# Reading a nanobody interface on a zinc ribbon protein

The target is a zinc ribbon domain-containing protein from Bacteroidota, and the sequence used here may be a single domain of it. The site is mostly helical, with nonpolar side chains set among polar and positively charged ones.

Target sequence: MDIEKAKYIINYFSHLLNREEQIAIKHTNSCIIRGDDFDKPQIRNIYLKHGWITEDQEILQLLLNGYDNFQIQVAKRILEQNPDKIFLNNCPECGKLARTPLAKQCRFCGHNWHK

Starting nanobody: ELQLVESGGGLVQAGGSLTVSCAASGSISDVPAIGWSRQAPGKERELVAEILSEEETIYADTVKGRFTISRDNAKNTLYLQMNSLKPEDTAMYYCAAFQPGGGGLWWQRYWGQGTQVTVSG

Modelled complex:
């Protein structure tokens, strides 16, 4: 499992995430997008109130080894538990994963499978 | 895809007032966070003012009491009224909106192109 495959699975099969995983993703994205704004308690407290970030230590433990590792572990769990629900749109020429499940052109070799 | 276009920037004397506007291509009434940031030459972009869910507003300490953020949901327009302007307020002013994406799991941030405010004196 590489990080690009993990991102593909999480982005396009997000309905298969559990609650703790969803909270961890939202928390991390909020922190990335707002950066140092959370040094202002007014902003941080509003985000906590709405559940857009968390102080739940069990959830934060999912992130201890970094966000890339978290995404890889989540994608592994989703594949193991839902093998029949995941479509991996691999290029028929080079075998590499297409950008989206609906893509008809490989972003690596340029092969096109439009009909 | 939300598009944001700022207008109303210009040159103003210290102590003067100016209103900048941000026209949105779609509804802003349900946007969880929409506001203004600014960037002076050689400095990092900083938050100036923001409207969050439930009508909560935030101001940077440097503009409290001088600036007022507001929105007109019927016109899909965000405003920043700037009073008692100082040379330190000179910056490019950007409108920003934060909308949910990916089933509500991640934020997408949309920026305008900015409007220049220059305070002389």
């Amino acid at each position: 499992m590489d990080i690009e495959k993990a991102k593909y699975i999480i982005n396009y099969f997000s309905h298969l995430l559990n609650r703790e995983e969803q909270i961890a993703i939202k928390h991390t994205n909020s922190c990335i997008i707002r950066g140092d704004d959370f040094d202002k308690p007014q902003i941080r407290n509003i985000y906590l109130k709405h559940g857009w970030i968390t102080e739940d230590q069990e959830i934060l433990q999912l992130l201890l080894n970094g966000y890339d590792n978290f995404q890889i572990q989540v994608a592994k769990r989703i594949l193991e538990q839902n093998p029949d629900k995941i479509f991996l749109n691999n290029c028929p020429e080079c075998g590499k994963l297409a950008r989206t499940p609906l893509a008809k052109q490989c972003r690596f070799c340029g092969h096109n499978w439009h009909k | 895809e939300l598009q944001l276009v700022e207008s109303g920037g210009g040159l103003v004397q210290a102590g003067g007032s100016l209103t900048v506007s941000c026209a949105a291509s779609g509804s802003i009434s349900d946007v969880p966070a929409i506001g203004w940031s600014r960037q002076a030459p050689g400095k990092e972009r900083e938050l100036v003012a923001e409207i969050l869910s439930e009508e909560e507003t935030i101001y940077a300490d440097t503009v409290k009491g001088r600036f007022t953020i507001s929105r007109d949901n019927a016109k899909n327009t965000l405003y920043l009224q700037m009073n008692s302007l100082k040379p330190e307020d000179t910056a490019m002013y950007y409108c920003a909106a934060f909308q949910p994406g990916g089933g509500g799991l991640w934020w997408q941030r949309y920026w305008g192109q900015g409007t220049q405010v220059t305070v002389s004196g």

Nothing here is measured in a laboratory: all structures and effects on binding are a model's predictions. Residues are numbered sequentially along each chain, without an antibody numbering scheme.

Each round makes one or more swaps in the best binder so far, called the incumbent, and is judged against it. Swaps carry forward only when the variant replaces the incumbent.

## CDR3 and the contacts around target Arg34

Round 1. What happens when Leu105, in the binder's CDR3 loop, changes to Asp?

Prediction: The score is about level, so the incumbent stays. Leu105 rests against target Gln22, whereas Asp only grazes target Asn11 and Asn29. Among other shifts, the backbone hydrogen bond of binder Gly104 moves from target Lys26 to Asn11, which suggests that the loop can adjust.

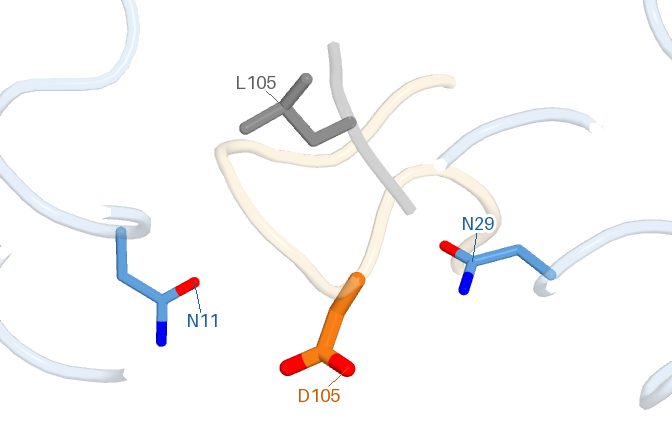
Leu105 to Asp near target Asn11 and Asn29, with the old binder laid onto the new pose, the old side chain gray, the new one orange and target residues blue. Only one of the repeated predictions is pictured each time, with dashes for its possible hydrogen bonds; the text goes by what most predictions agree on, which may be fewer bonds.

Round 2. How does Glu50 to Tyr, in CDR2, fare?

Prediction: The modelled interaction gets weaker. Glu50 forms a salt bridge with target Arg34, and the variant has no reliable pose. Tyrosine is neutral and bulkier, so lost charge pairing or crowding may be responsible.

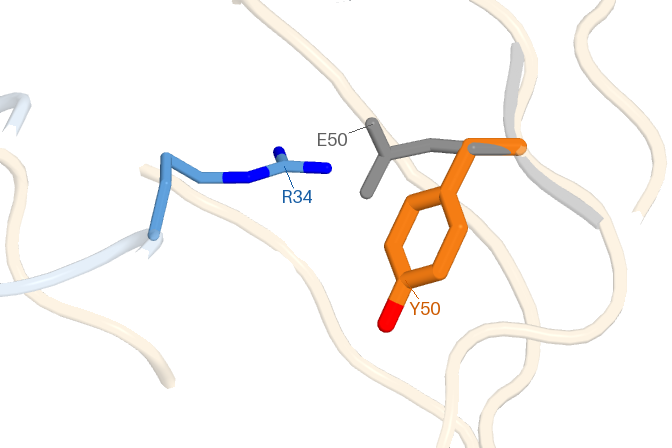
Glu50 to Tyr beside target Arg34, with the variant laid onto the earlier pose.

Round 3. What follows from Phe98 to Gly, in CDR3?

Prediction: This variant is less likely to bind, by the model. The Phe98 ring lies against target Ile33 and Arg34, and without it the binder cannot be placed confidently. Glycine probably leaves a gap and may also loosen the loop.

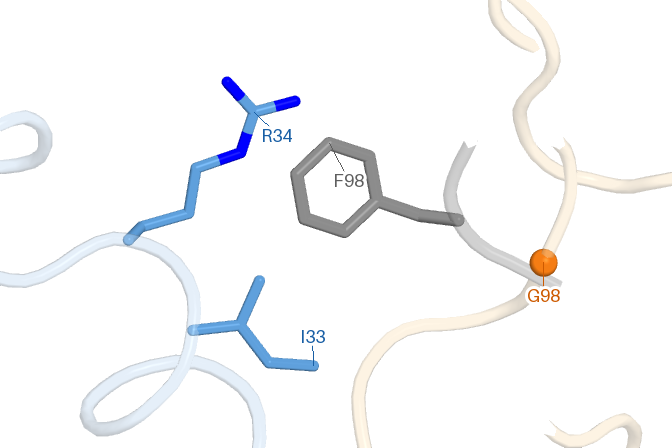
Phe98 to Gly, with target Ile33 and Arg34.

Round 4. What comes of combining Glu50 to Gln, Trp106 to Tyr and Arg109 to Leu?

Prediction: The combination is inferior by the score. In the incumbent, Glu50 pairs with target Arg34, Trp106 covers target Ile10, Asn11, Ile25 and Asn29, and Arg109 hydrogen-bonds to the backbone of target Ile33. Gln lacks the charge, Tyr is smaller and the Leu side chain cannot hydrogen-bond. The new pose is uncertain, and no single swap can be blamed.

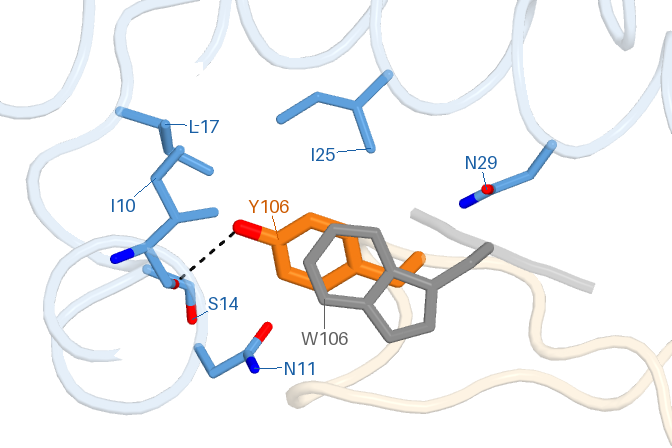
Trp106 to Tyr among target Ile10, Asn11, Ser14, Leu17, Ile25 and Asn29.

## CDR2 and the helix around target Ile46

Round 5. How does CDR2 respond to Leu52 to Lys, Ser53 to Thr and Glu54 to Ile?

Prediction: Binding becomes less likely, by the model. Leu52 sits on target Ile46, Ser53 skims target His50 and Trp52, and Glu54 forms a salt bridge with target Lys49. No dependable pose emerges for the variant. Adding a positive charge and removing a negative one plausibly suits this basic surface poorly.

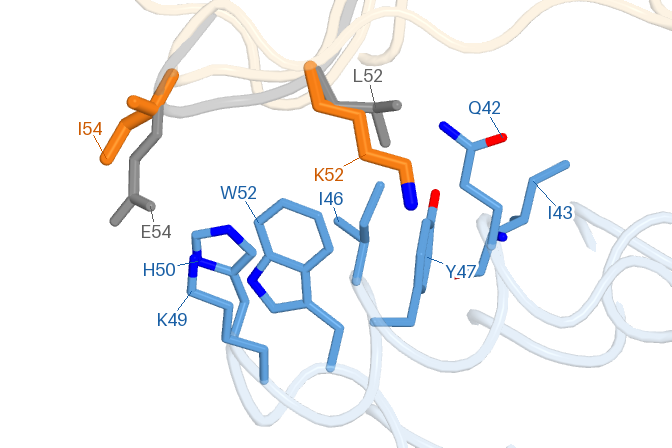
Leu52 to Lys and Glu54 to Ile, laid onto the earlier pose, near target Ile46, Lys49, His50 and Trp52.

Round 6. What does Glu50 to Asp do?

Prediction: The modelled interaction is essentially unchanged, and Glu50 stays. Although shorter, Asp still makes the salt bridge to target Arg34. Set beside the tyrosine result, this suggests that negative charge matters more here than exact reach.

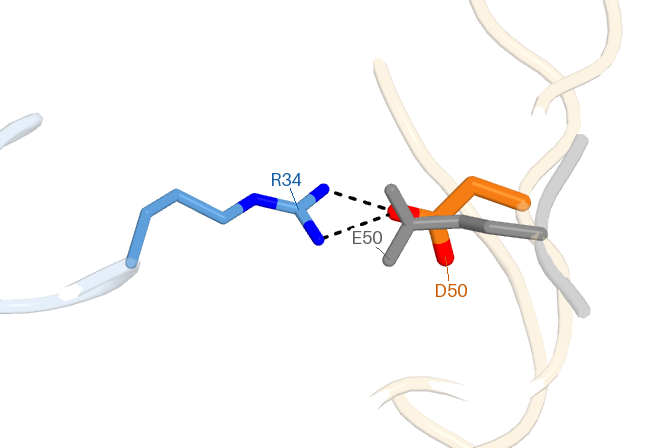
Glu50 to Asp, with target Arg34.

Round 7. What is the effect of Leu52 to Ser together with Gly102 to Pro and Trp107 to Tyr in CDR3?

Prediction: By the score, the variant is inferior. Trp107 nestles among target Lys26, Asn29, Ser30, Ile33, Tyr47 and Trp52, hydrogen-bonding to Ser30 and, through its backbone, to Asn29. Tyr may fill that space less well. However, Ser52 also offers less surface to target Ile46, and Pro102 restricts the loop near target Ser14. With no trustworthy pose, the cause stays open.

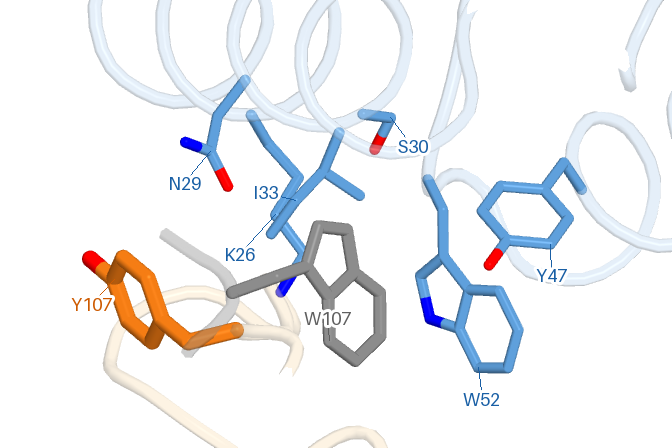
Trp107 to Tyr, laid onto the earlier pose, among target Lys26, Asn29, Ser30, Ile33, Tyr47 and Trp52.

Round 8. Where does Ile58 to Ser, in CDR2, leave the design?

Prediction: It leaves a weaker modelled interaction. Ile58 fits against target Gln42, Ile43 and Ile46, while the Ser variant finds no convincing placement. A small polar side chain is probably a poor partner for this largely nonpolar patch.

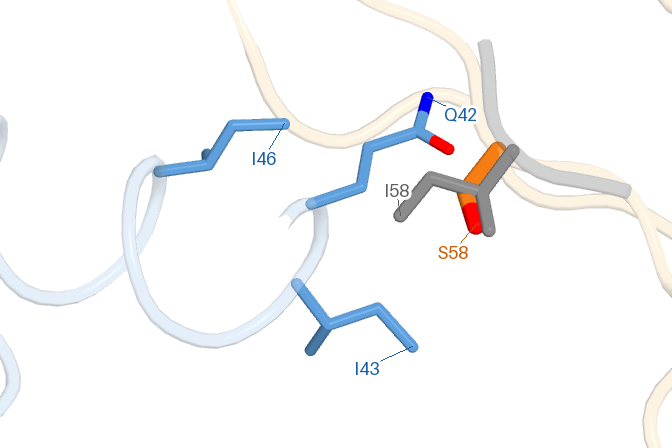
Ile58 to Ser, with target Gln42, Ile43 and Ile46.

Round 9. What happens with Glu56 to Lys, in the same loop?

Prediction: The model rates binding as less likely. Glu56 touches target Ile46 and forms a salt bridge with target Lys49. The variant's pose is unresolved, but repulsion between the two lysines is a reasonable inference.

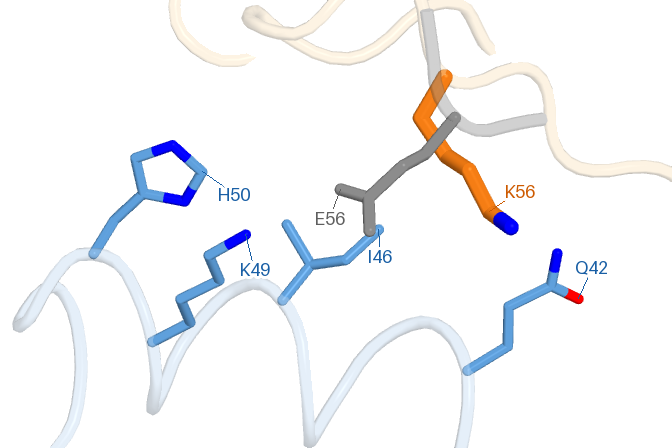
Glu56 to Lys near target Gln42, Ile46, Lys49 and His50.

## The loops around target Trp52 and Asn29

Round 10. How do Leu52 to Ile, Glu54 to Met and Gly104 to Pro fare together?

Prediction: They roughly tie with the incumbent and are not kept. Ile52 holds the contact with target Ile46 and adds target Trp52. Met54 gives up the salt bridge to target Lys49, and Pro104 loses the backbone hydrogen bond to target Lys26. Either those polar links contribute little or the new packing offsets their loss.

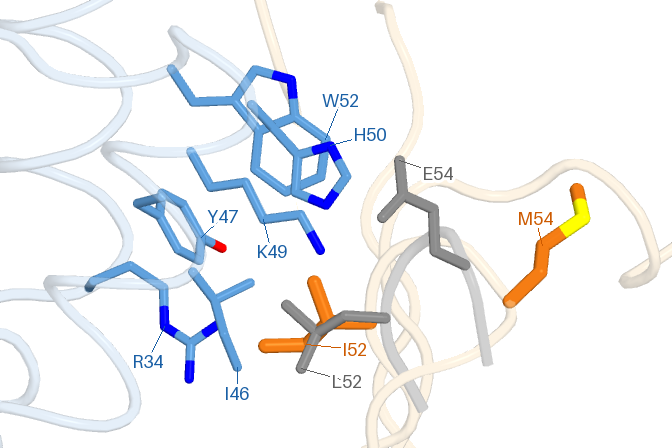
Leu52 to Ile and Glu54 to Met, with target Arg34, Ile46, Tyr47, Lys49, His50 and Trp52.

Round 11. What results from Ser53 to His, Glu56 to Asn and Trp106 to Asp?

Prediction: Binding is about as likely as before, by the model, and the incumbent stands. His53 settles against target His50 and Trp52, which Ser only skims. Asn56 keeps target Ile46 but loses the salt bridge, hinting that a neutral residue is easier to accept here than a positive one. Of the tryptophan's partners, Asp106 retains only target Asn29, while binder Leu105 picks up target Ile25, perhaps in compensation.

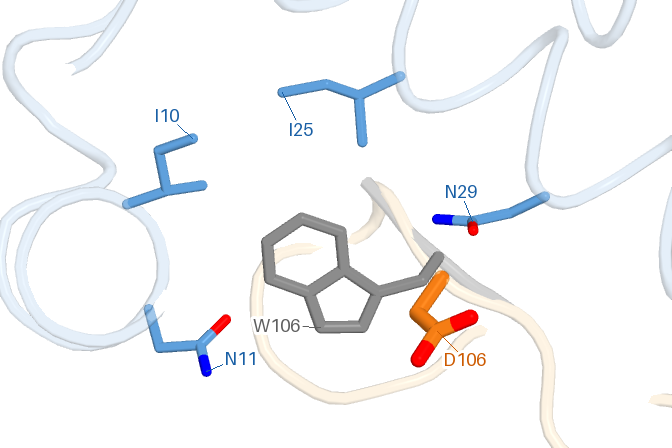
Trp106 to Asp, with target Ile10, Asn11, Ile25 and Asn29.

Round 12. What about Pro32 to Thr in CDR1, with Gly104 to Lys and Arg109 to Glu in CDR3?

Prediction: The score hardly moves, so nothing carries forward. Thr32 meets target Trp52 as Pro does. Lys104 preserves the hydrogen bond to target Lys26, which uses the binder's backbone. Glu109 still leans on target Ile33 but loses the arginine's hydrogen bond, which appears dispensable in this combination.

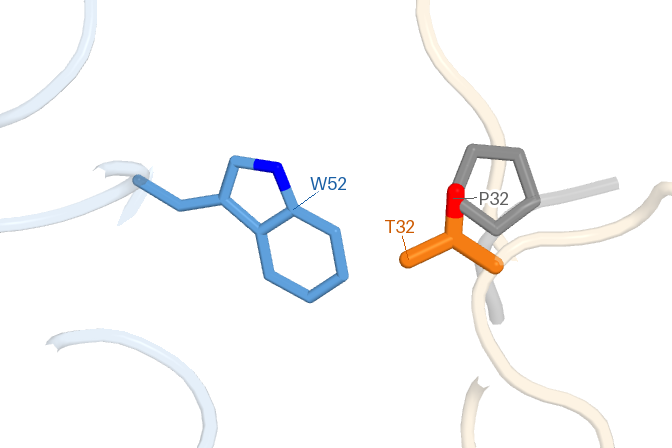
Pro32 to Thr beside target Trp52.

Round 13. How does the design respond to Glu50 to Lys, Gly102 to Leu and Trp107 to Leu?

Prediction: Its modelled interaction weakens, and no clear pose is found. Lys50 would face target Arg34 with a like charge, Leu102 adds bulk near target Ser14, and Leu107 lacks the broad ring that spans target Lys26, Ile33 and Trp52. Any of these could contribute.

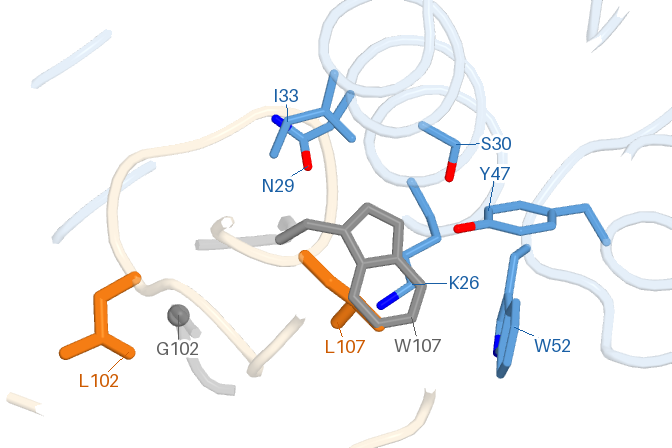
Trp107 to Leu and Gly102 to Leu, laid onto the earlier pose, with target Lys26, Asn29, Ser30, Ile33, Tyr47 and Trp52.

Round 14. What does Leu52 to Lys do on its own?

Prediction: The swap is inferior by the score. Leu52 makes a nonpolar contact with target Ile46, and the Lys variant cannot be positioned reliably. Burying a charge there is probably costly, and this swap could be enough to explain round 5.

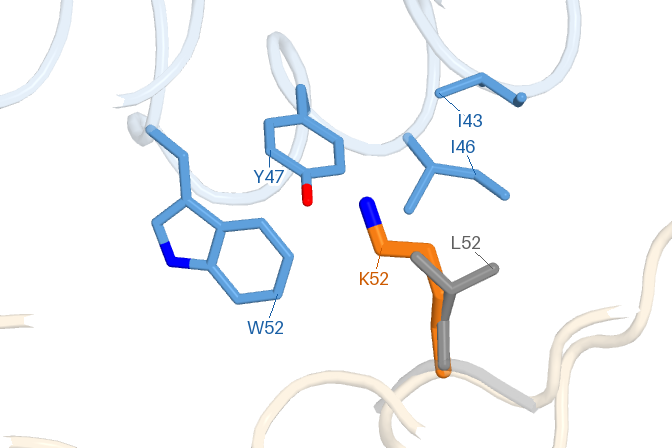
Leu52 to Lys, laid onto the earlier pose, near target Ile43, Ile46, Tyr47 and Trp52.

Round 15. What follows from Ala33 to Val, in CDR1?

Prediction: The variant is far superior by the score and becomes the incumbent. Ala33 only brushes target Arg34, whereas Val33 presses against target Trp52. Its branched, nonpolar side chain likely fills space beside the ring that alanine cannot reach.

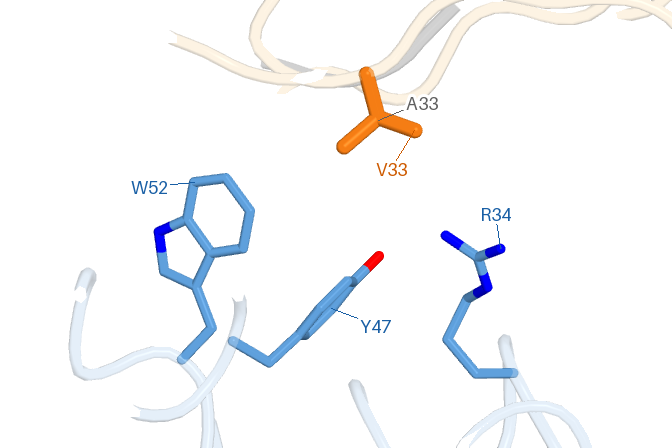
Ala33 to Val, with target Arg34, Tyr47 and Trp52.

Round 16. With binder Val33 in place, how does Leu52 to Tyr fare?

Prediction: The modelled interaction gets stronger, and Tyr52 is kept. Before the swap, Leu52 touches target Ile46 and Tyr47, while Tyr52 keeps only Ile46. An aromatic ring may fit that surface better, but the contacts alone do not explain the gain.

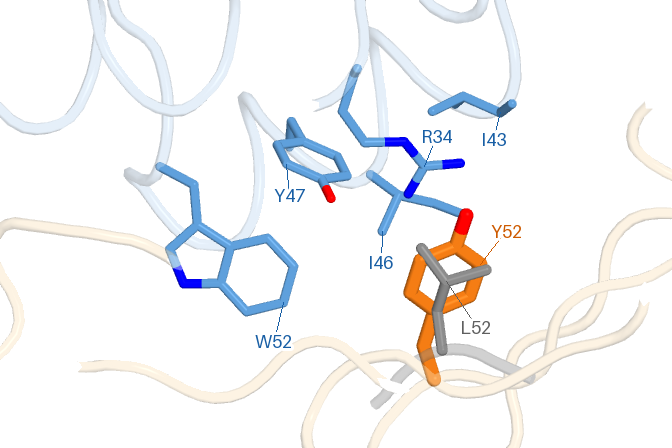
Leu52 to Tyr among target Arg34, Ile43, Ile46, Tyr47 and Trp52.

## The edges near target Lys40 and Ser14

Round 17. What comes of Ile58 to Val, Phe98 to Tyr and Gly103 to Ser?

Prediction: This design is more likely to bind, by the model, and takes over as incumbent. Val58 keeps target Gln42 and Ile43 and adds Lys40, which also gains a salt bridge with Asp61 of the binder's framework. Tyr98 preserves the ring contacts with target Ile33 and Arg34. Ser103 lightly meets target Ser14, where Gly has no lasting contact, and binder Trp106 now rests there too. The smaller valine may make room for target Lys40, but no swap can take sole credit.

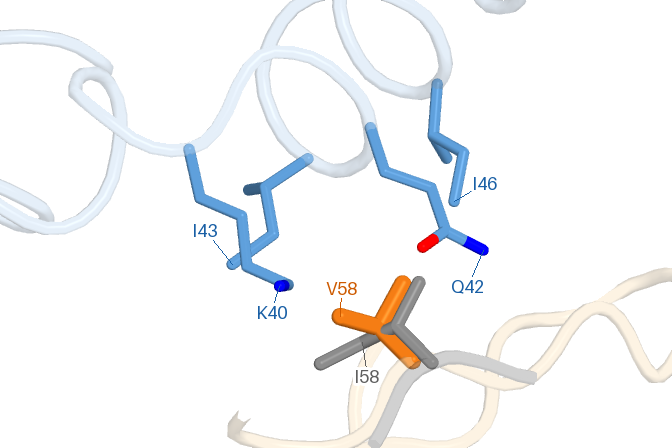
Ile58 to Val, with target Lys40, Gln42, Ile43 and Ile46.

Round 18. What is the effect of Tyr52 to Phe, Gly102 to Ser and Ser103 to Val?

Prediction: The result is inferior by the score, so the incumbent remains. Phe52 adds target Tyr47 and Trp52 to its Ile46 contact, Ser102 grazes target Asn11, and Val103 sits more fully on target Ser14. Meanwhile CDR3 loses its backbone hydrogen bond to target Lys26 and its contacts with target Gln22 and Ile10. A shifted loop or the missing tyrosine hydroxyl may outweigh the added packing.

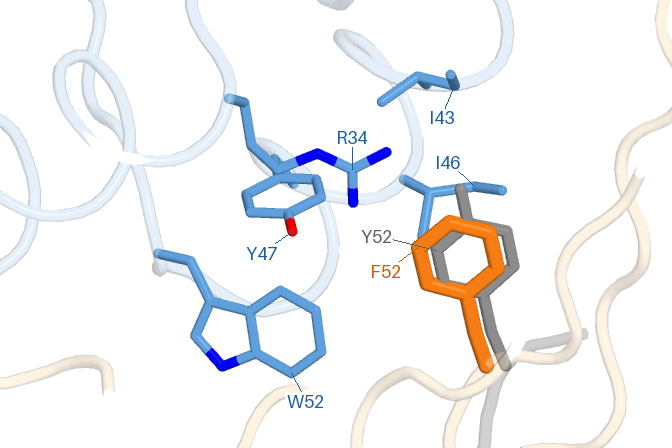
Tyr52 to Phe among target Arg34, Ile43, Ile46, Tyr47 and Trp52.

Round 19. What does Gln99 to Leu, in CDR3, do?

Prediction: The modelled interaction stays much the same, and Gln99 is retained. Neither side chain makes lasting contact with the target, which probably explains why the swap matters so little.

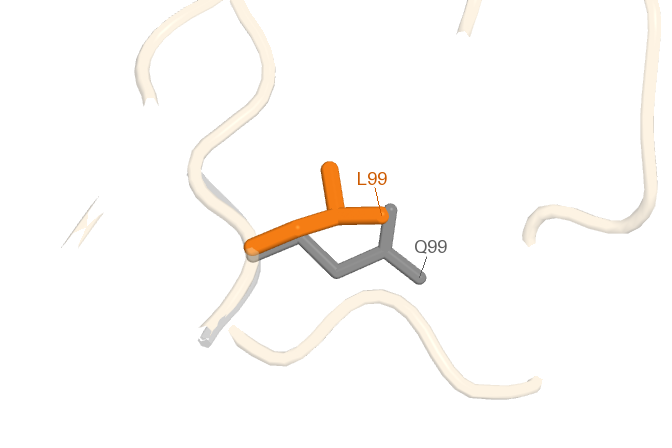
Gln99 to Leu, with no target residue close enough to be drawn.

## The whole interface

The best design is the one from round 17, far superior to the start by the score and with a confidently predicted interface. It carries Ala33 to Val, Leu52 to Tyr, Ile58 to Val, Phe98 to Tyr and Gly103 to Ser.

Final nanobody: ELQLVESGGGLVQAGGSLTVSCAASGSISDVPVIGWSRQAPGKERELVAEIYSEEETVYADTVKGRFTISRDNAKNTLYLQMNSLKPEDTAMYYCAAYQPGGSGLWWQRYWGQGTQVTVSG

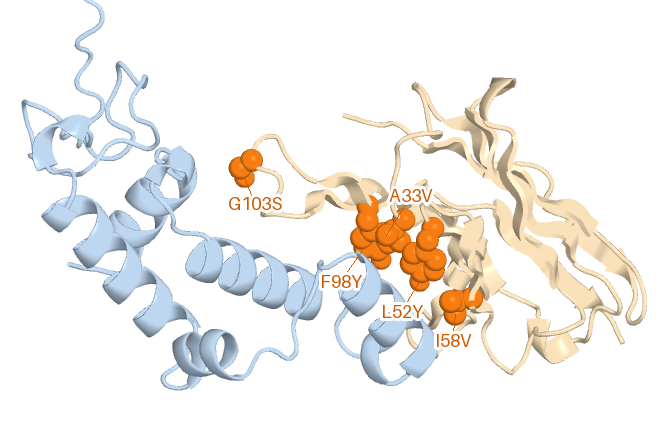
The final complex, with the target pale blue, the binder pale orange and side chains that differ from the start as orange spheres.

The predictions favor a binder that covers the target's nonpolar surface with fitting, uncharged side chains. The clearest cases are Val33 against target Trp52 and Tyr52 against target Ile46. They also favor a branched nonpolar residue at binder position 58, beside target Ile43, and an aromatic ring at 98, over target Ile33 and Arg34. Binder Trp107 looks central, although it is only ever swapped along with other residues.

Around this core, the predictions favor acidic residues facing the target's positive charges, above all Glu or Asp at binder position 50 opposite target Arg34. Binder Glu54 and Glu56 pair with target Lys49, and binder Asp61 with target Lys40. Either bridge to Lys49 can be lost in some combinations, and binder positions 104 to 106 and 109 also show some tolerance.

The swaps to avoid, by these predictions, are lysine at binder position 52 or 56, tyrosine at 50, serine at 58 and glycine at 98.